# Designing a Three-Helix Minibinder Against a DUF6452 Family Protein

The target is a DUF6452 family protein from the bacterium Profundicola chukchiensis, and the binder is a minibinder of 81 residues. The structures and outcomes described here are all computed, not measured, so experiments could tell a different story.

Target sequence: MKYFIFILSVLTLLASCEEDDICLDGKTPQLYLKFQNQTPASEGRMDSLIVYRKEANGNFEMILAKAQLNAIDSAKVSLRIDEVNQTELILTTRRNEPALYDTLRINYDRNVVYGSKACGYKVNYIQTEYNITQQFFVDKEELDTNITNEEAPHLLLYY

Starting design: SALEILLRIVREIKERGIKLSEEEKIRLFRIAKALAIAELQEVRERHRRRHHHHDREEERRELARARQILRETNITIAEID

Co-folded model of the target and the binder:
């Protein structure tokens, strides 16, 4: 009798495992940038990219440094997750050439989605507006104004 | 536009077999970029004043055309000996 009740109790505890310990909703999406060359590769190749983000303390922090033998055609960068409606980025191909730094300002509404216990919350960025200076980059094309996943590029930058 | 004029000029340089140094080509690439930026900004400013749905599609087409002319200009410059 006692051993049967104990075994039954253990079995019911094991059967109580639930799915909310598994994260199914994903994490806060990154901004998916794509780059397209308007100049022949020999004169305008982008084989280096550095991104700084303006943080809450007002300082720019390096959040991406990328270098490759072939031209860089894409990058993913994290936006701010705190309670502001703007992320400001500096994009550059050369650290020591400030005249060629471009500032990308992304303005948005925050859509905070609470997922399961395993996921916590994530921030979606909706109704985005992209503004970039044109020191190195010549133009932009806004591919998706809702940054809710990383399945396709959101912003195309022409250089 | 000024960018279209530049395209015609660089095509003439190429067709006449005029040779350019690497420094001269770099200067032409910079001029082409500056003219393209000016044209792209003017397109956006013109359409910003008008504010209706049809203008967004027309704006997109005008921007794409300007980018295409820049690409053709740069390809032509690169092909000069």
């Amino acid at each position: 009798m006692k051993y049967f009740i104990f075994i039954l109790s253990v079995l019911t505890l094991l059967a109580s495992c639930e799915e909310d310990d598994i994260c199914l909703d994903g994490k806060t999406p990154q901004l998916y940038l794509k780059f397209q060359n308007q100049t022949p590769a020999s004169e305008g190749r982008m084989d280096s990219l550095i991104v700084y983000r303006k943080e809450a303390n007002g300082n720019f922090e390096m959040i991406l440094a990328k270098a490759q033998l072939n031209a860089i055609d894409s990058a993913k960068v994290s936006l701010r997750i705190d309670e502001v409606n703007q992320t400001e980025l500096i994009l550059t191909t050369r650290r020591n050439e400030p005249a060629l730094y471009d500032t990308l300002r992304i303005n948005y509404d925050r859509n905070v989605v609470y997922g399961s216990k395993a996921c916590g919350y994530k921030v979606n960025y909706i109704q985005t507006e992209y503004n970039i200076t044109q020191q190195f980059f010549v133009d932009k094309e806004e591919l998706d104004t809702n940054i809710t996943n990383e399945e396709a590029p959101h912003l195309l930058l022409y250089y | 536009s000024a960018l279209e004029i530049l395209l015609r000029i660089v095509r003439e340089i190429k067709e006449r077999g005029i040779k350019l140094s690497e420094e001269e080509k770099i200067r032409l690439f910079r001029i082409a970029k500056a003219l393209a930026i000016a044209e792209l900004q003017e397109v956006r400013e013109r359409h910003r004043r008008r504010h209706h749905h049809h203008d967004r599609e027309e704006e997109r087409r005008e921007l794409a055309r300007a980018r295409q002319i820049l690409r053709e200009t740069n390809i032509t410059i690169a092909e000069i000996d």

The starting design meets the target with its second and third helices, while its first helix makes no listed contact. The target offers a loop at Gln38, Thr39 and Pro40, with Glu43 on a helix just beyond it. It also offers a stretch running from the loop at Gln134 into a strand at Val138, Asp139, Lys140 and Glu141, with Tyr158 nearby.

On the binder's second helix, Phe29 rests against Thr39, Pro40 and Glu43, while Ile37 sits on Gln134 and Val138. Lys33 hydrogen-bonds to the backbone of Phe136, and Gln41 hydrogen-bonds to Gln134. Leu40 lies against Asp139, and Arg44 forms a salt bridge with that same acid. On the third helix, Arg67 faces Asp139 and Glu141, Leu70 covers Gln38 and Val138, and Asn74 reaches Gln38 and Thr39. The site therefore mixes greasy patches with acidic and polar ones.

**Step 1.** The first replacement is p.Arg67Tyr, on the binder's third helix. Arg67 forms salt bridges with the target's Asp139 and Glu141, lies against Asp139 and Tyr158, and hydrogen-bonds to Gln38 through its own backbone. According to the prediction, p.Arg67Tyr makes the binder much worse at holding the target. The model finds no arrangement it trusts, so there are no new contacts to read. A likely reason is charge: tyrosine is aromatic but neutral, and cannot form salt bridges with the two acids. Arg67 stays.

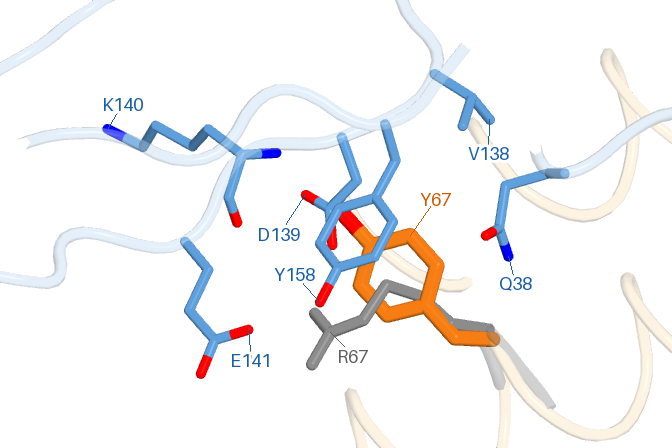
Close-up of p.Arg67Tyr, with the old side chain in gray, the new one in orange and target residues including Gln38, Asp139, Glu141 and Tyr158 in blue. Here and below, any dashes link polar atoms that lie close in one sampled model; the description keeps to bonds found in a majority of the models.

**Step 2.** Next comes p.Leu40Val/p.Asn74His. Leu40, on the second helix, packs against the target's Asp139. Asn74, on the third, hydrogen-bonds to Thr39 and to the backbone of Gln38. Curator note: with p.Leu40Val/p.Asn74His in place, the binder plausibly binds the target better. Val40 still touches Asp139, and His74 keeps the contacts asparagine had. Elsewhere, Gln41 now also packs on Gln134 and Arg71 gains a hydrogen bond to Gln38, while Arg67 loses its salt bridge with Glu141. These shifts may contribute, but the two replacements came together and neither can claim the gain. Both carry forward into the best design so far.

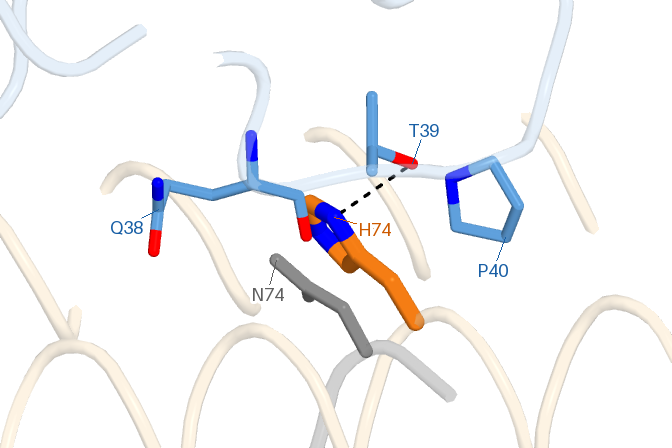
Close-up of p.Asn74His beside the target's Gln38, Thr39 and Pro40.

**Step 3.** The replacement p.His74Asn/p.Ile75Glu changes two neighbors on the third helix. His74 bonds with Thr39 and the Gln38 backbone, and Ile75 rests on the target's Pro40. If p.His74Asn/p.Ile75Glu is made, binding to the target is likely to be much poorer. No dependable pose emerges. Placing a charged glutamate where a greasy side chain met proline is a plausible cause, though the pair cannot show which change matters more. Neither is kept.

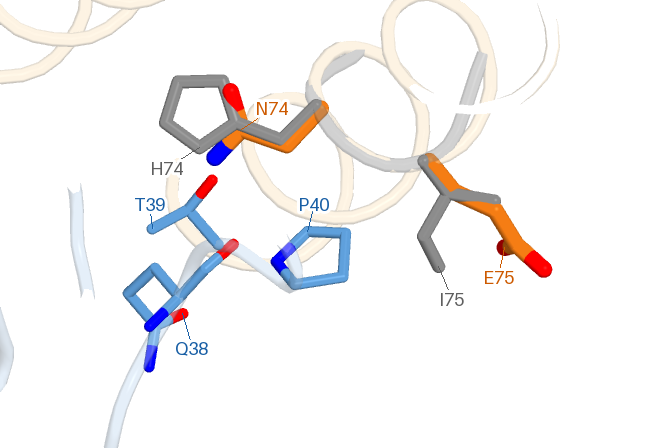
Close-up of p.His74Asn/p.Ile75Glu beside the target's Gln38, Thr39 and Pro40.

**Step 4.** Here p.His74Asn is made alone, returning position 74 to its starting residue while Val40 remains. His74 still bonds to Thr39 and the Gln38 backbone. According to the prediction, p.His74Asn makes the binder much worse at holding the target. This time the pose is readable: Asn74 keeps its bond to the Gln38 backbone and touches Thr39 and Pro40, but the hydrogen bond to Thr39 is gone. Arg71 also stops packing on Gln38. The lost contacts fit the direction of the result, though they seem modest for so large a drop. Histidine stays.

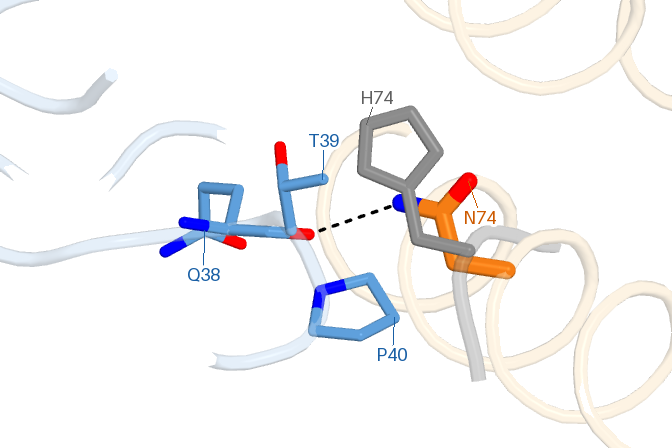
Close-up of p.His74Asn beside the target's Gln38, Thr39 and Pro40.

**Step 5.** Now p.Arg71Tyr/p.His74Ser alters two residues that both meet the target's loop. Arg71 hydrogen-bonds to Gln38 and packs on it, and His74 holds Thr39 and the Gln38 backbone. Curator note: with p.Arg71Tyr/p.His74Ser in place, the binder plausibly binds the target much worse. The model cannot place the variant with any certainty. Serine is much smaller than histidine and may fall short of the loop, but the tyrosine could be equally to blame. Both original residues stay.

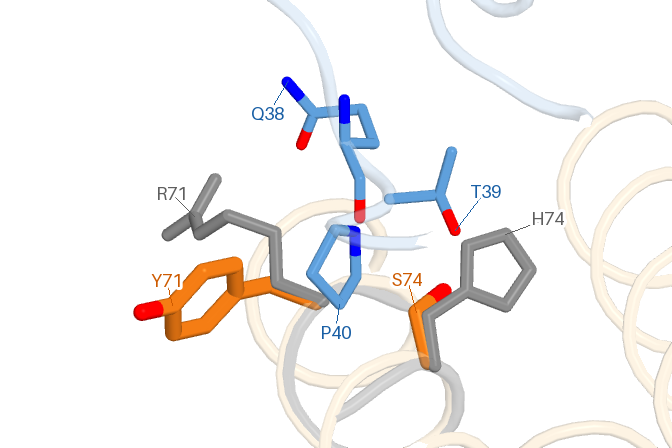
Close-up of p.Arg71Tyr/p.His74Ser beside the target's Gln38, Thr39 and Pro40.

**Step 6.** The replacement p.Val40Phe/p.His74Gln touches both helices. Val40 lies against the target's Asp139, and His74 makes its usual bonds to the loop. If p.Val40Phe/p.His74Gln is made, binding to the target is likely to be much poorer. Its pose is too uncertain to interpret. Phenylalanine is far bulkier than valine and may not fit beside Asp139, but the glutamine came with it, so the cause remains open. The best design so far is unchanged.

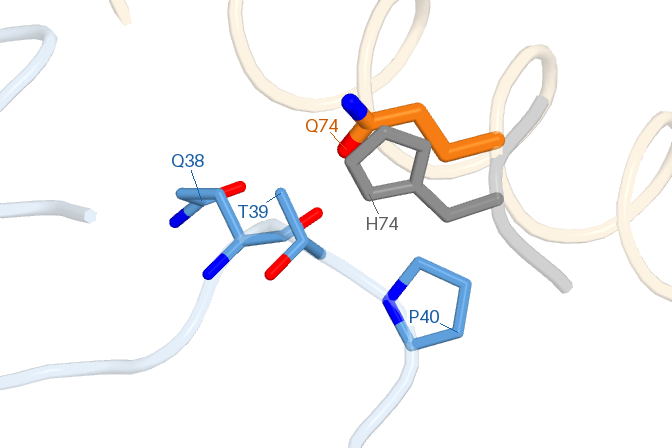
Close-up of p.His74Gln beside the target's Gln38, Thr39 and Pro40.

**Step 7.** Attention moves to the start of the second helix with p.Phe29Tyr/p.Arg30Ser. In the current model Phe29 makes only slight contact with the target's Thr39 and Ala41, whereas Arg30 forms a salt bridge with Glu43. According to the prediction, p.Phe29Tyr/p.Arg30Ser makes the binder much worse at holding the target. The predicted complex loses its definition. Serine carries no charge, so it cannot replace the salt bridge to Glu43, which may explain part of the loss. The tyrosine's share is unknown, and both replacements are dropped.

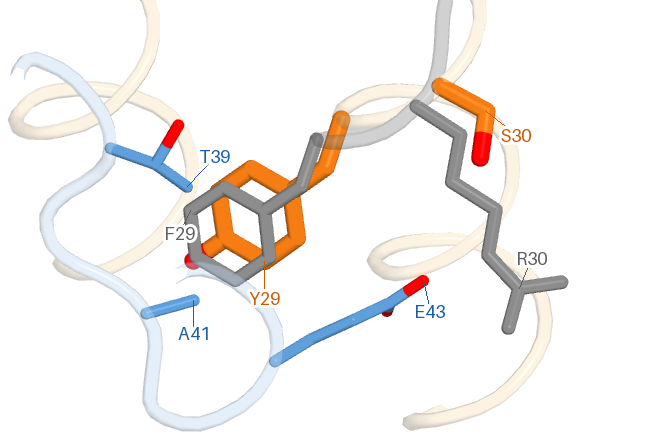
Close-up of p.Phe29Tyr/p.Arg30Ser beside the target's Thr39, Ala41 and Glu43.

**Step 8.** With p.Ile75Glu, the change at position 75 is tested by itself. Ile75 packs against the target's Pro40. Curator note: with p.Ile75Glu in place, the binder plausibly binds the target much worse. Again the model offers no reliable placement. With no partner replacement to share the blame, the result suggests that a charged side chain is a poor substitute for a greasy one against proline. Isoleucine stays.

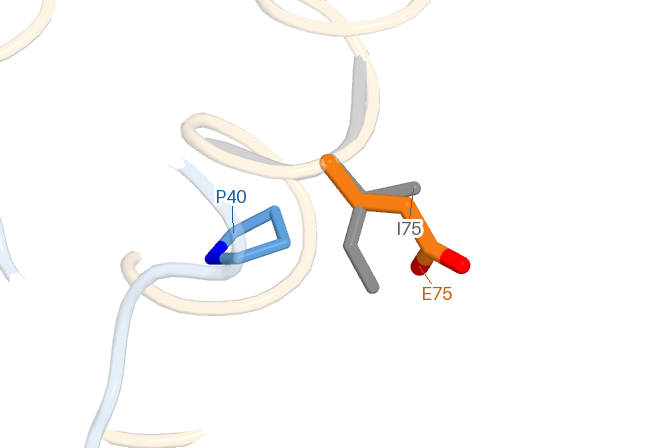
Close-up of p.Ile75Glu beside the target's Pro40.

**Step 9.** The replacement p.Lys33Asn/p.Ile37Phe alters the middle of the second helix. Lys33 hydrogen-bonds to the backbone of the target's Phe136 and packs on Phe136 and Val138, while Ile37 packs on Gln134 and Val138. If p.Lys33Asn/p.Ile37Phe is made, binding to the target is likely to be much poorer. The variant has no pose worth reading in detail. Asparagine is shorter than lysine and may not reach Phe136, while phenylalanine may be too bulky for its place; the pair does not separate these ideas. Lys33 and Ile37 remain.

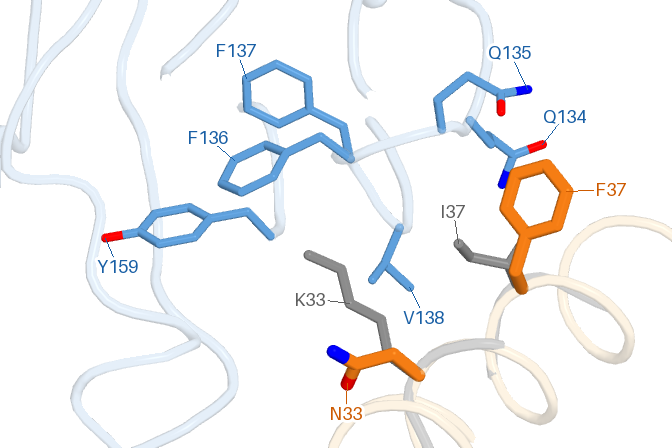
Close-up of p.Lys33Asn/p.Ile37Phe beside target residues including Gln134, Phe136 and Val138.

**Step 10.** On the first helix, p.Ile5Arg changes a residue with no steady contact to the target. According to the prediction, p.Ile5Arg makes the binder better at holding the target. Arg5 makes no steady contact either, so the interface does not explain the gain. Any benefit would have to be indirect, and the model does not show how. Arg5 joins Val40 and His74 in the best design so far.

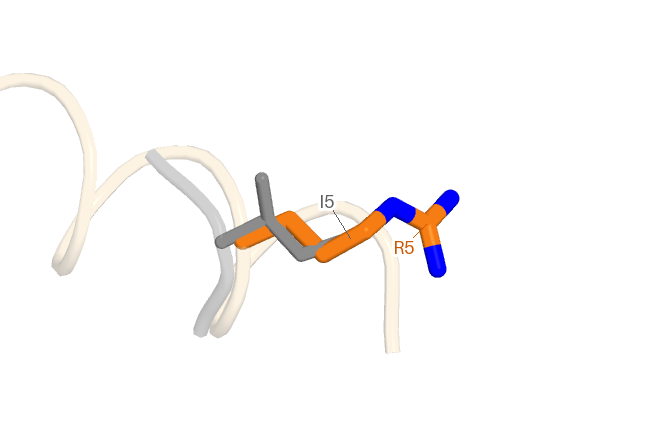
Close-up of p.Ile5Arg, with no target residue close enough to be drawn.

**Step 11.** Position 29 returns with p.Phe29Lys, made alone. Phe29 now packs on the target's Glu43. Curator note: with p.Phe29Lys in place, the binder plausibly binds the target much worse. The model no longer commits to one arrangement. An opposite charge near Glu43 looks attractive on paper, but lysine lacks the broad aromatic surface of phenylalanine, and that loss may matter more. Phe29 stays.

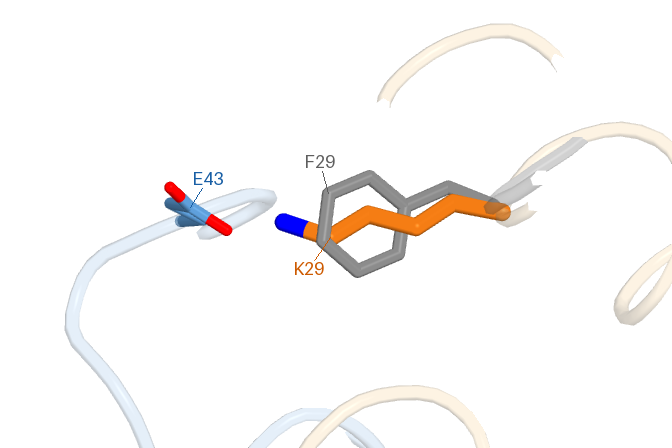
Close-up of p.Phe29Lys beside the target's Glu43.

**Step 12.** The replacement p.Val40Lys/p.Arg44Gln works along the target's strand. Val40 packs on Asp139. Arg44 forms a salt bridge with Asp139, packs on Lys140 and hydrogen-bonds to the backbone of Lys140. If p.Val40Lys/p.Arg44Gln is made, binding to the target is likely to be much poorer. No trustworthy pose results. Glutamine is neutral and cannot keep the salt bridge, a reasonable suspect, though the lysine at position 40 may also contribute. Neither is carried forward.

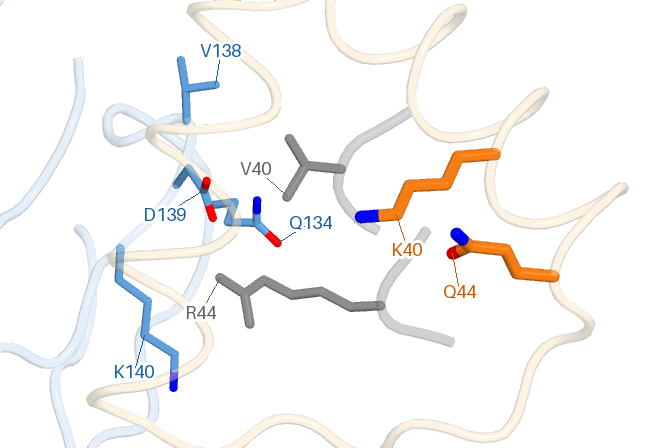
Close-up of p.Val40Lys/p.Arg44Gln beside the target's Gln134, Val138, Asp139 and Lys140.

**Step 13.** A single replacement, p.Ile37Arg, tests the greasy contact in the middle of the second helix. Ile37 packs on the target's Gln134 and Val138. According to the prediction, p.Ile37Arg makes the binder much worse at holding the target. The geometry of the complex is left unresolved. Arginine is larger and charged, which probably suits a contact with Val138 poorly. Isoleucine stays.

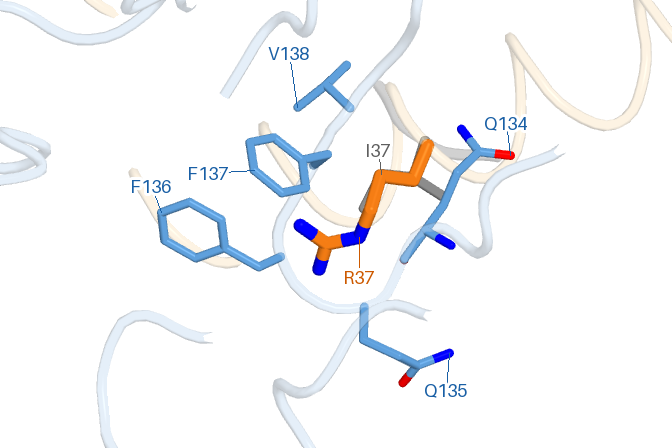
Close-up of p.Ile37Arg beside target residues including Gln134, Phe136 and Val138.

**Step 14.** With p.Gln41Ile/p.Leu63Ile, one replacement falls on each of the contacting helices. Gln41 hydrogen-bonds to the target's Gln134 and packs on it, while Leu63 only grazes Asp139. Curator note: with p.Gln41Ile/p.Leu63Ile in place, the binder plausibly binds the target much worse. The model gives no firm picture of the variant. Isoleucine's side chain cannot hydrogen-bond, so the lost link to Gln134 is a likely factor, though the change at 63 is not ruled out. Both are discarded.

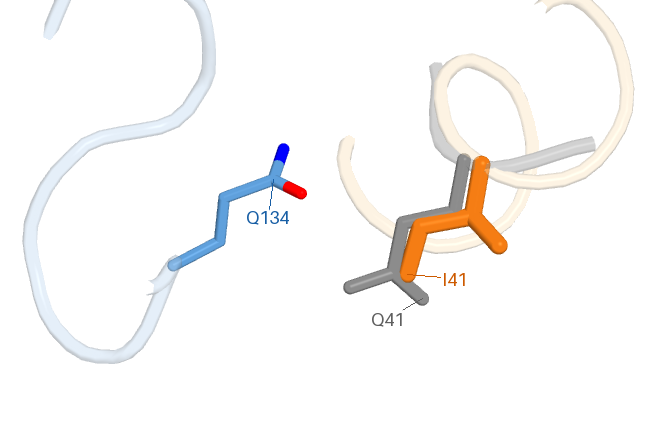
Close-up of p.Gln41Ile beside the target's Gln134.

**Step 15.** The replacement p.His47Phe/p.His74Asn pairs a residue with no steady target contact and the familiar position 74. In the current model His74 hydrogen-bonds to Thr39 and packs on it. If p.His47Phe/p.His74Asn is made, binding to the target is likely to be far better. Phe47 still has no steady contact, while Asn74 bonds to both Thr39 and the Gln38 backbone. That extra polar contact may help, yet the same asparagine did badly in Step 4, before Arg5 and Phe47 were present. Its value seems to depend on the rest of the design, and the credit cannot be divided. Both replacements carry forward.

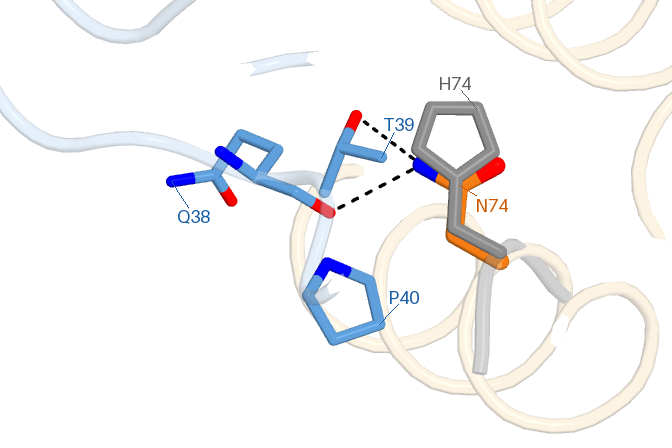
Close-up of p.His74Asn beside the target's Gln38, Thr39 and Pro40.

**Step 16.** Now p.Phe29Arg/p.Arg71Leu is tried. Phe29 packs on the target's Thr39 and Glu43, and Arg71 hydrogen-bonds to Gln38 and packs on it. According to the prediction, p.Phe29Arg/p.Arg71Leu makes the binder much worse at holding the target. No clear binding arrangement survives. Leucine's side chain cannot hydrogen-bond to Gln38, and arginine gives up the aromatic surface at 29; either could be responsible. Both original residues stay.

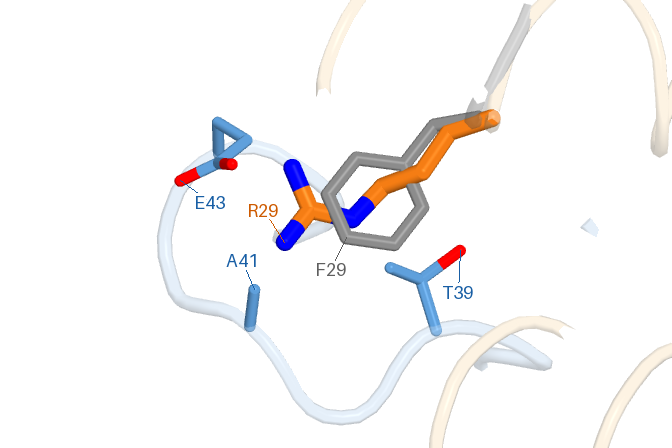
Close-up of p.Phe29Arg beside the target's Thr39, Ala41 and Glu43.

**Step 17.** The replacement p.Phe29Val/p.Lys33Arg alters two contacts on the second helix. Phe29 packs on the target's Thr39 and Glu43, and Lys33 bonds to the Phe136 backbone and packs on Val138. Curator note: with p.Phe29Val/p.Lys33Arg in place, the binder plausibly binds the target worse. Here the new contacts can be read. Val29 only skims Thr39, and Arg33 packs on Phe136 and Val138 without the hydrogen bond. Arg30 gains a salt bridge with the target's Glu97, but Arg44 no longer packs on Lys140. Valine's smaller size probably accounts for the weaker contact at 29, though the overall loss belongs to the pair. Neither is kept.

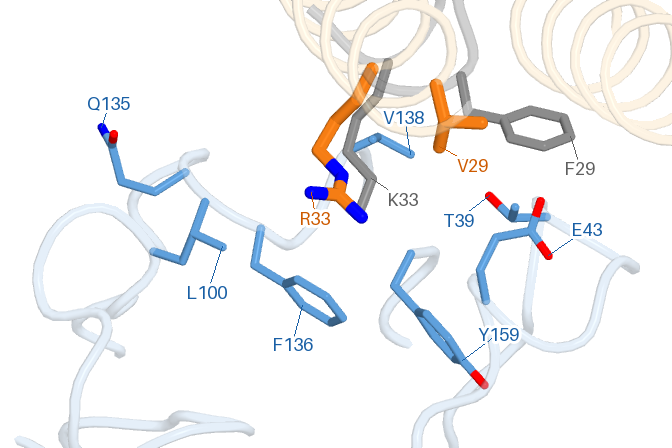
Close-up of p.Phe29Val/p.Lys33Arg beside target residues including Thr39, Glu43, Phe136 and Val138.

The best design overall is therefore the one reached in Step 15. It differs from the starting design by p.Ile5Arg/p.Leu40Val/p.His47Phe, with position 74 back to asparagine, and it is predicted to bind far better than the start.

Final design: SALERLLRIVREIKERGIKLSEEEKIRLFRIAKALAIAEVQEVRERFRRRHHHHDREEERRELARARQILRETNITIAEID

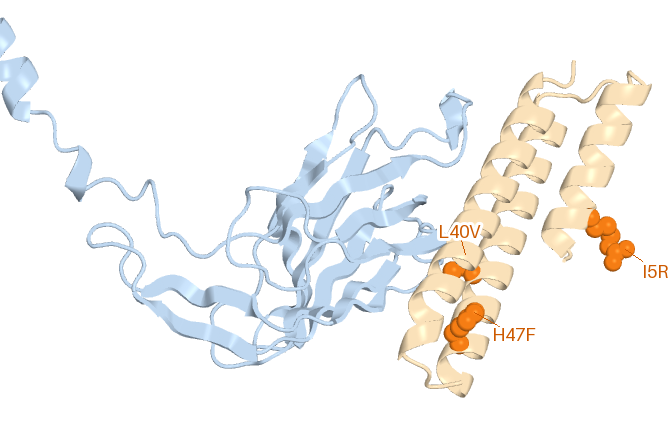
The whole final complex, with the target in pale blue, the binder in pale orange and the side chains that differ from the start as orange spheres.

**What this target wants from a binder.** The predictions favor a binder that matches each patch of the site in kind. Greasy side chains suit the greasy spots: isoleucine at 37 against Val138 and at 75 against Pro40, where a charged residue tried alone is predicted to do much worse. Phenylalanine at 29 also looks valuable beside Thr39 and Glu43. Lysine alone fails there in the model, and tyrosine, arginine and valine fail in company with other changes. Leu70, which covers Gln38 and Val138, is never varied, so its importance is only presumed.

Around Asp139 the predictions favor positive charge. Arg67 has the clearest support, because its replacement was tested alone; Arg44 probably plays a similar part, but was changed only alongside position 40. At 40 itself, valine sits in the best design, while phenylalanine and lysine appear only in losing pairs.

Polar contacts matter too. Gln41 to Gln134, Arg71 to Gln38 and Lys33 to the Phe136 backbone all seem worth keeping, though each was tested only in pairs. Position 74 needs a side chain that can bond with the Gln38 and Thr39 loop, and whether histidine or asparagine serves better appears to depend on the rest of the design.

Finally, positions 5 and 47 touch nothing steadily, yet changes there accompany predicted gains, so residues away from the interface deserve testing as well. What to avoid is charge against Pro40 or Val138, loss of the arginine facing Asp139, and the assumption that a residue judged in one design will behave the same in the next.